Minibinder mutants against UPF0102 protein DRQ17_01990

The target is the bacterial UPF0102 protein DRQ17_01990.

Target sequence: MVHAPYTGGHSDLSPKYRDIGEKTAVDFLLKKGYKILEKNFRFGKLEVDIIALKNDTIVFVEVKRREKSDFGSPEEFVDARKQRRVMKVAKFYMSRNGLFDTHHVRFDVISITGEEILHIEGAYREH

Starting minibinder: VSSEDTRLRLYRIDFTDADGSPRTVSAFMSRRRVAKLPFPNAKVYLVGDDEDELVAELPGAAHARAFLAR

This is the structural model for those sequences.
């Protein structure tokens, strides 16, 4: 079960984040009652920014920082190739950790523009 | 532009997408910015400590599309 790159040690006061967008997204999710399971989880060349838990749902989150707010469809935040890659990571993670029988899967996007945050639950799903 | 219109607050926005599927978005934005989001038939709630308060219902998809077409 210990495949994650995230260290479990909490003796230090501030875990390192890849960038400020990741820190902002983690803080936002924590305030909404999510538990953070992984940050920057990698499976081969595939990567997921955040894996989180809320209730019985494992949530795979893509974090995007943008210079301008998007007014288009929420589905446009993650292209189809990236969606397929994240879904592949999700299948691996759920299977290896024995989570399919007890947890649902959801794919979210958090978009950050300056101080503004947009969190799209279920931004895409398997067909 | 009043300070209340530009103050960032946490909103929950429930809407139905083009497929008919229910969707939820959380937005940490000003009221002015939330009003411009292109979500059809949206119910906008101000997130509170105990419960969320319905504060707006945005126009239907035709209104949202006309706004985006400008």
């Amino acid at each position: 079960m210990v495949h994650a790159p995230y260290t479990g040690g909490h003796s230090d006061l501030s875990p390192k984040y890849r960038d400020i967008g990741e820190k902002t997204a983690v803080d936002f999710l924590l305030k909404k009652g999510y538990k953070i399971l992984e940050k920057n989880f990698r499976f081969g060349k595939l990567e997921v920014d955040i894996i989180a838990l809320k209730n019985d749902t494992i949530v795979f989150v893509e974090v995007k920082r943008r210079e301008k707010s998007d007014f288009g469809s929420p589905e446009e935040f993650v292209d189809a190739r990236k969606q397929r890659r994240v879904m592949k990571v999700a299948k691996f993670y759920m299977s290896r950790n024995g989570l399919f029988d007890t947890h649902h899967v959801r794919f979210d996007v958090i978009s950050i523009t300056g101080e503004e945050i947009l969190h799209i639950e279920g931004a895409y799903r398997e067909h | 532009v009043s300070s209340e219109d530009t103050r960032l607050r946490l909103y929950r926005i429930d809407f139905t997408d083009a497929d008919g599927s229910p969707r939820t978005v959380s937005a940490f934005m000003s009221r002015r910015r939330v009003a411009k989001l292109p979500f059809p038939n949206a119910k906008v709630y101000l997130v509170g400590d105990d419960e969320d308060e319905l504060v707006a219902e945005l126009p239907g998809a035709a209104h949202a599309r006309a706004f985006l077409a400008r």

All structures and binding effects here come from computation, and none has been measured.

1. S26Q is expected to be a weaker binder than the starting design. Binder Ser26, in strand 2, packs against target Phe28, hydrogen-bonds to target Lys32 and pairs backbones with target His119. Gln keeps only the backbone bond, probably because its longer side chain carries the polar group too far out. The starting design remains the parent sequence, the best so far against which each mutant is compared.

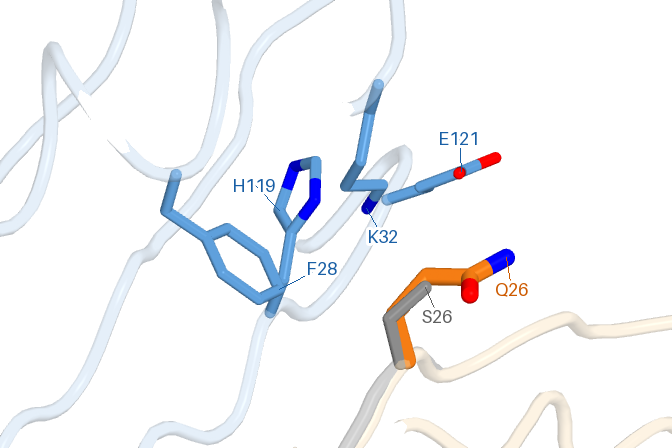
S26Q with target Phe28, Lys32, His119 and Glu121, showing the old side chain in gray, the new one in orange and target residues in blue. Dashes in these pictures mark polar contacts in a single prediction; only those that persist from model to model count as bonds in the text.

2. A27E is predicted to destabilize the complex severely and is dropped. Binder Ala27, also in strand 2, only grazes target Ile117 and Leu118. The mutant has no reliable bound pose, so its contacts cannot be read. A likely explanation is that a larger, charged side chain fits poorly so close to the target's hydrophobic strand.

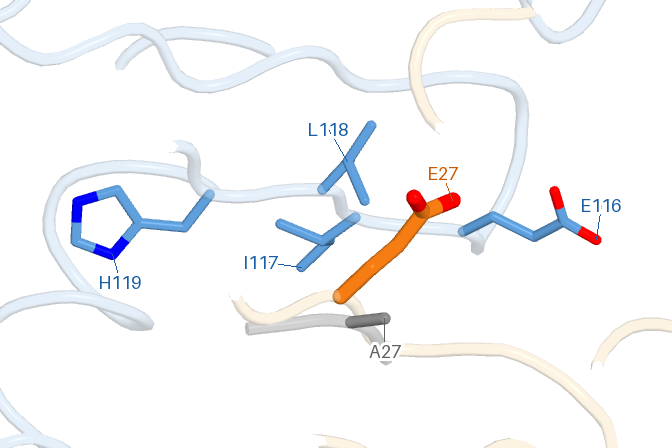
A27E laid onto the earlier design's pose, with target Glu116, Ile117, Leu118 and His119.

3. V25L underperforms in silico, so Val stays. Either residue at this strand 2 position packs against target Leu118 and Ile120, and the mutant even adds contacts from binder Arg33 to target Ser69 and binder Leu37 to target Leu118. The contacts alone do not explain the decline, though the extra bulk may be awkward between the two proteins.

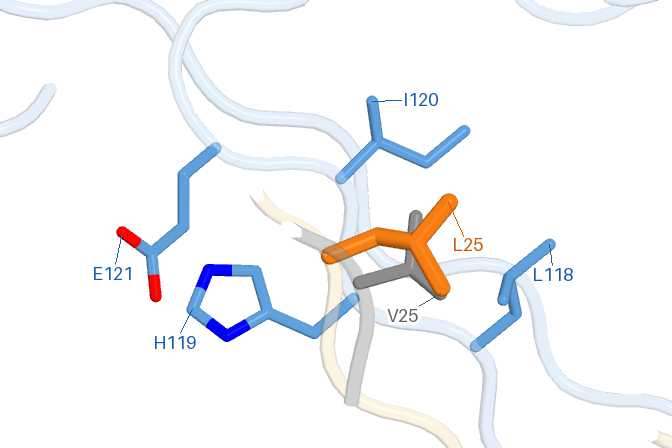
V25L with target Leu118, His119, Ile120 and Glu121.

4. P38W is predicted to be tolerated, with no gain, and is not kept. Binder Pro38 rests against target Phe71 from a loop. Trp finds no lasting contact despite its large ring, and binder Thr24 stops packing on target Glu121. Neither lost contact appears essential.

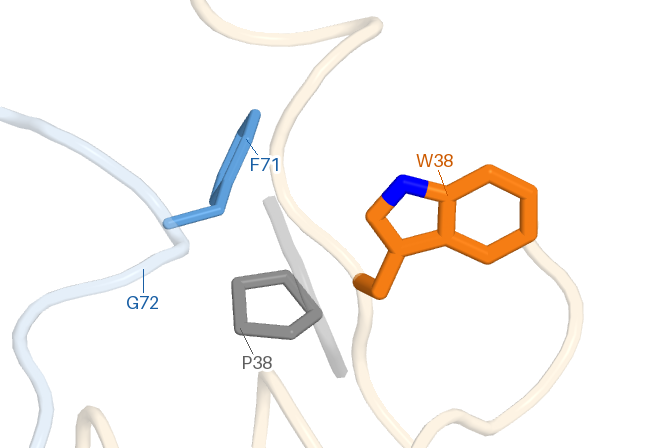
P38W with target Phe71 and Gly72.

5. R33I is predicted to be damaging and is discarded. Binder Arg33, in helix 1, packs against target Glu116 and forms a salt bridge with it, whereas Ile touches target Ser69 instead. Elsewhere, binder Asp17 gains a salt bridge to target Arg125, binder Leu37 and Pro38 reach target Leu118 and Ser73 respectively, and binder Thr24 loses its packing on target Glu121. The additions apparently cannot make up for removing the positive charge beside Glu116.

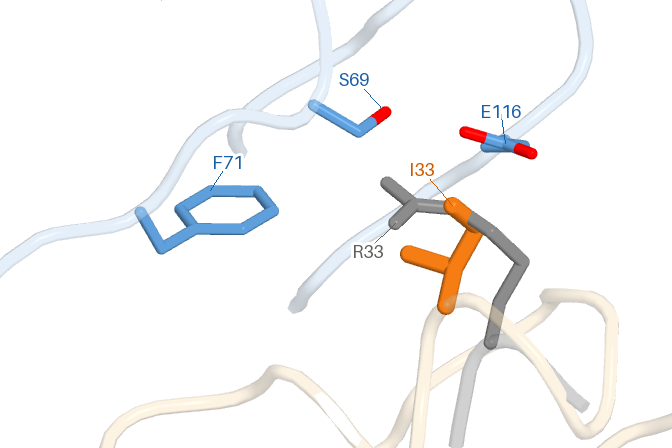
R33I with target Ser69, Phe71 and Glu116.

6. F28Y+K36N performs about the same as the parent sequence in silico, and neither swap is kept. In strand 2, binder Tyr28 preserves both the packing and the backbone hydrogen bond that Phe makes with target Ile117, as suits a similar aromatic ring. In helix 1, binder Lys36 only brushes target Phe71, so little is lost when Asn makes no consistent contact.

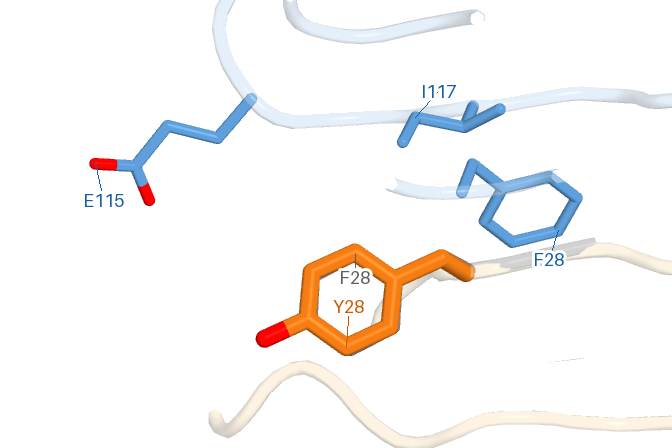
F28Y with target Phe28, Glu115 and Ile117.

7. V25A is expected to be a stronger binder and becomes the parent sequence. Ala in strand 2 still packs on target Ile120 but gives up target Leu118, which is now contacted by Phe39 from a binder loop. Together with the Leu result, this suggests that a small side chain at position 25 lets the surrounding hydrophobic groups settle together more comfortably.

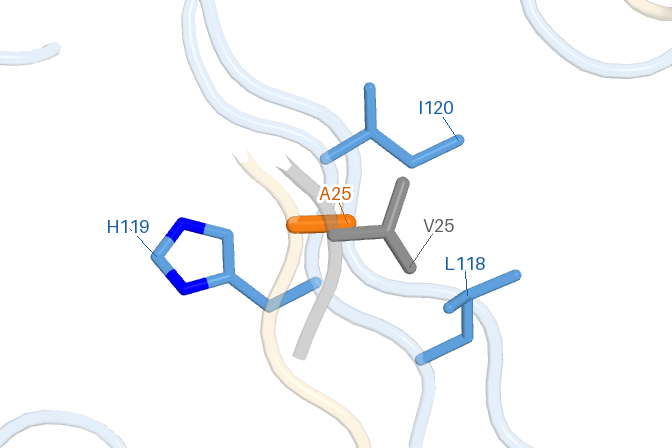
V25A with target Leu118, His119 and Ile120.

8. D19G is predicted to be neutral, so Asp is retained. In the new parent sequence, this binder loop residue forms a salt bridge with target Arg125, while Gly hardly reaches it. Salt bridges exposed to water often contribute little, which may be the case here.

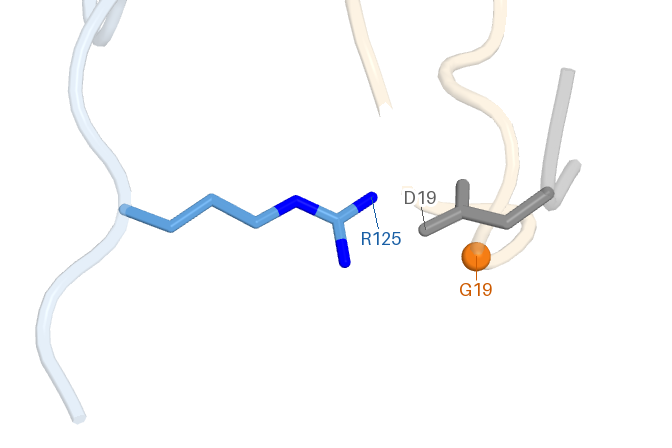
D19G with target Arg125.

9. R70D leaves predicted binding essentially unchanged and is not adopted. Arg70, the binder's last residue, lies against target Pro74, and Asp has no persistent partner. Since the swap both reverses the charge and removes the contact, this tail probably does little at the interface.

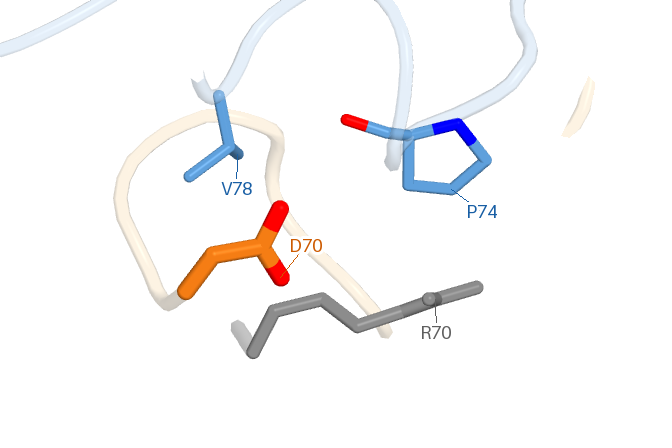
R70D with target Pro74 and Val78, the old binder laid onto the new pose.

10. F67N+L68I is predicted to be tolerated without improving anything, so the parent sequence stands. Both positions are in binder helix 2. Phe67 packs against target Phe71, Phe77 and Ile120, and polar Asn loses all three, while neither Leu nor Ile at 68 holds a target contact. The pose moves, and binder Ser26 stops packing on target Phe28. The contacts do not explain why giving up so much hydrophobic packing has no apparent cost.

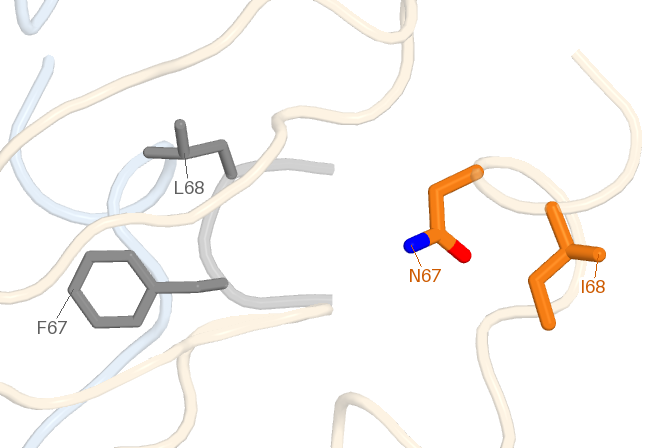
F67N+L68I with the old binder laid onto the new pose and no target residue near enough to draw.

11. With R23H, the complex is predicted to be about as stable as before, and Arg stays. Binder Arg23, in strand 2, hydrogen-bonds to the backbone of target Gly122. The shorter His only skims target Glu121, Gly122 and Arg125, while binder His63 picks up packing on target Pro74. Either the hydrogen bond is minor or the new contact offsets its loss.

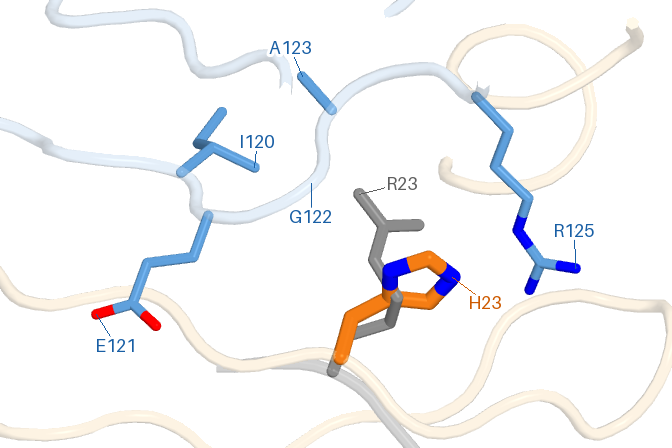
R23H with target Ile120, Glu121, Gly122, Ala123 and Arg125.

12. R33Y is expected to be a much weaker binder and is rejected. In the current parent sequence, Arg33 of helix 1 hydrogen-bonds to target Ser69 as well as packing and forming a salt bridge with target Glu116. Tyr keeps the hydrogen bond and packs on target Ser69, Phe71 and Glu116, but cannot form the salt bridge. Binder Ala27 gains packing on target Leu118, binder Met29 loses it, and binder Ser26 loses packing on target Phe28. As with Ile, the missing charge is the likely problem, and the rigid ring may add strain.

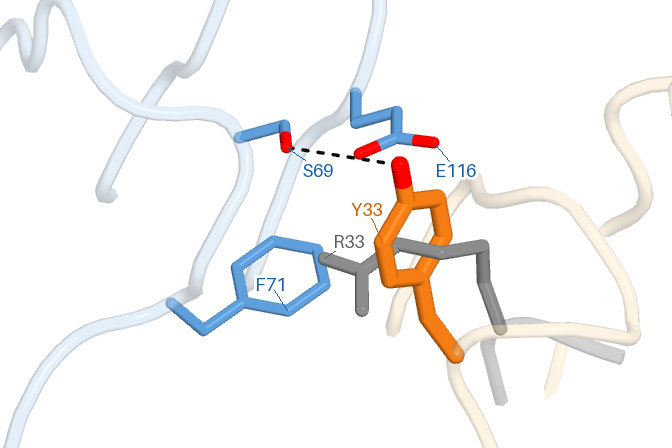
R33Y with target Ser69, Phe71 and Glu116.

13. D19M neither outperforms nor underperforms in silico and is set aside. Met replaces this binder loop's salt bridge to target Arg125 with packing against the same residue. With Asp, Gly and Met all comparable, the position seems to have little chemical preference.

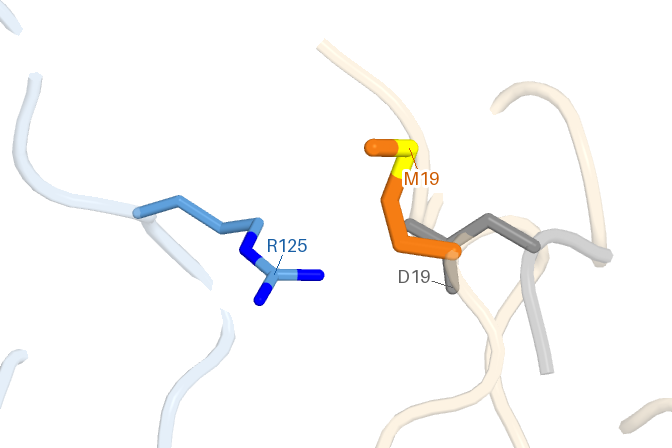
D19M with target Arg125.

14. R70K is predicted to be tolerated but no better, leaving the parent sequence as it is. Lys keeps the positive charge at the binder's end, yet trades packing on target Pro74 for glancing contact with target Val78 and Gln83. Like the Asp result, this suggests the Pro74 contact is dispensable.

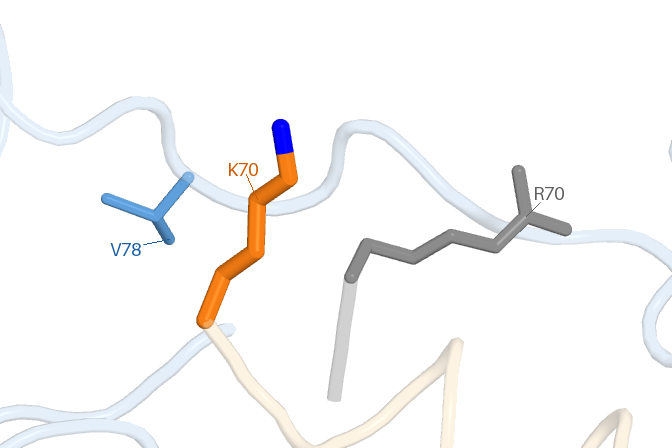
R70K with target Val78, the old binder laid onto the new pose.

15. P38Y has no appreciable predicted effect, and Pro is kept. Like Trp, Tyr in this binder loop fails to hold the contact with target Phe71. The binder repositions, with its Leu8 gaining packing on target Glu116 and its Ser26 losing packing on target Phe28. An aromatic ring here seems to find no useful partner.

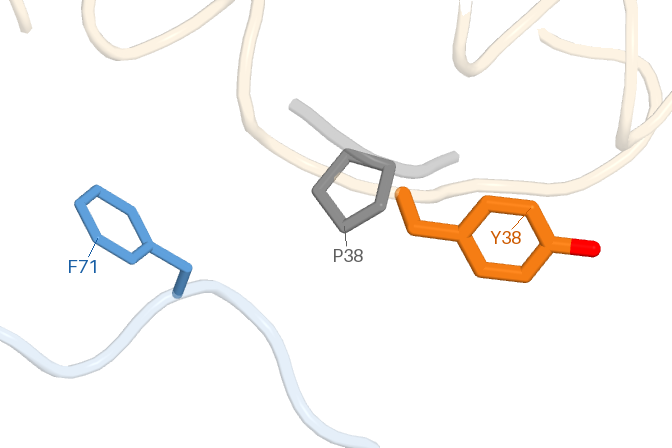
P38Y with target Phe71.

16. L8M+S21R is predicted to stabilize the complex, and both swaps join V25A in the parent sequence. From a binder loop, Leu8 packs on target Glu115, while the longer, flexible Met covers both Glu115 and Glu116, plausibly along their nonpolar stems. In strand 2, binder Ser21 now only grazes target Arg125, and Arg makes no lasting contact. Binder Met29 also loses its packing on target Leu118. Met8 has the visible new contact, but Arg21 could act through overall charge or the binder's own structure, so neither swap can be credited alone.

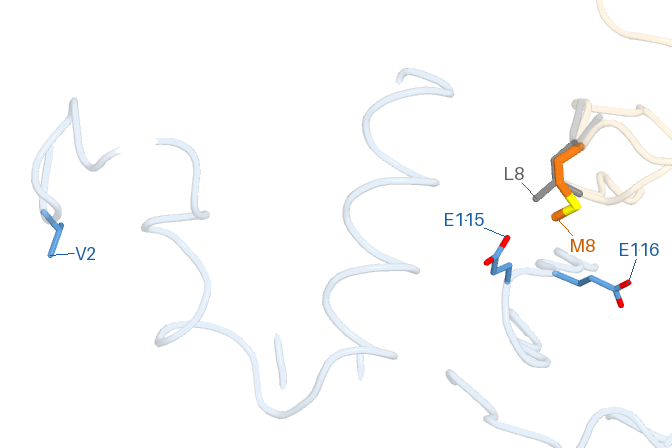
L8M with target Val2, Glu115 and Glu116.

17. I13V matches the new parent sequence in silico and is not carried forward. Binder Ile13, in strand 1, is only just within reach of target Leu118, and Val, one carbon smaller, has no regular contact. Such a marginal touch probably contributes little.

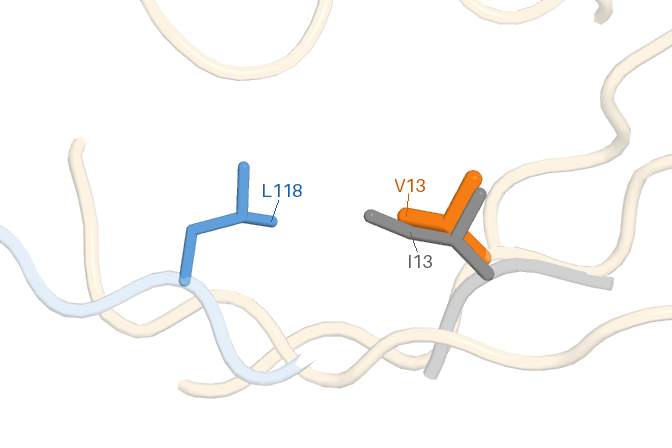
I13V with target Leu118.

18. K36R is predicted to make no real difference, so Lys remains. The swap conserves charge in binder helix 1, and neither side chain engages the target consistently. A salt bridge appears between binder Asp17 and target Arg125 without a predicted benefit, again suggesting that pairing with Arg125 matters little.

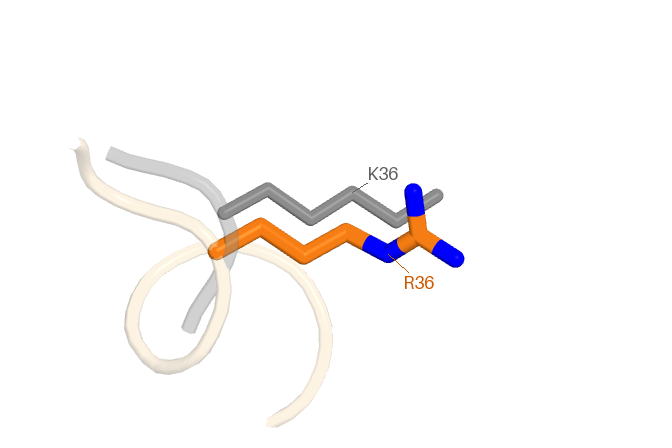
K36R, with no target residue near enough to draw.

19. F15Y+R32L is expected to bind about as well as the parent sequence, and neither swap is taken up. Binder Phe15, in strand 1, has no stable target contact, while Tyr, longer by a hydroxyl, reaches target Pro74. Neither Arg nor Leu at binder position 32, in helix 1, holds a contact. Binder Ala25 loses its packing on target Ile120, so a gain and a loss may cancel.

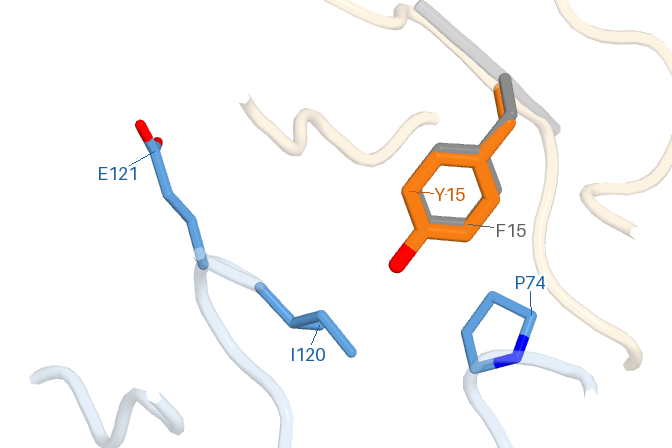
F15Y with target Pro74, Ile120 and Glu121.

The best design is mutant 16, which carries L8M+S21R+V25A. It outperforms the starting design in silico, and its interface is predicted with confidence.

Final sequence: VSSEDTRMRLYRIDFTDADGRPRTASAFMSRRRVAKLPFPNAKVYLVGDDEDELVAELPGAAHARAFLAR

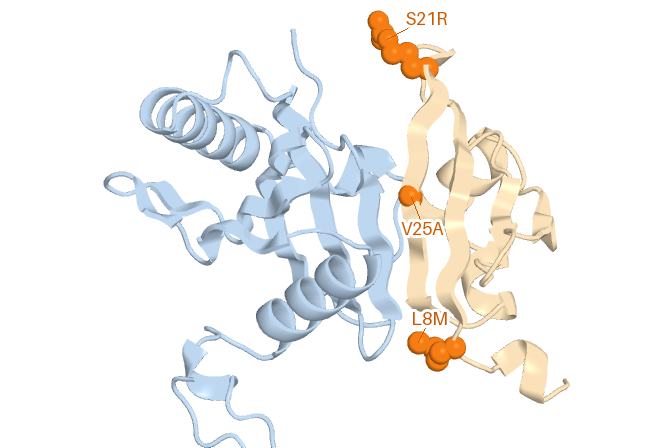
The whole final complex, with the target in pale blue, the binder in pale orange and the side chains that differ from the start as orange spheres.

Against this target, the predictions favor a binder strand paired along target residues 117 to 121, with backbone hydrogen bonds from binder Thr24, Ser26 and Phe28 to target Glu121, His119 and Ile117. They favor small side chains in the middle of that strand: Ala at 25 facing target Ile120, Ser at 26 to hydrogen-bond with target Lys32, and Ala rather than Glu at 27. Larger hydrophobic groups sit around these in the final model, with binder Phe39 on target Leu118 and Ile120, binder Leu10 on target Phe28, and the ring at binder position 28 on target Ile117.

The clearest predicted charge preference is binder Arg33 opposite target Glu116. Binder Met8 and Met29 also pack there, though the support for Met8 comes only in combination with Arg21. The swaps tried at binder positions 19, 23, 36, 38 and 70 change little, and new contacts to target Arg125 or Pro74 bring no predicted gain. The predictions argue against adding bulk at binder positions 25 and 26, and most strongly against putting Glu at 27 or trading the charge of Arg33 for an aromatic ring.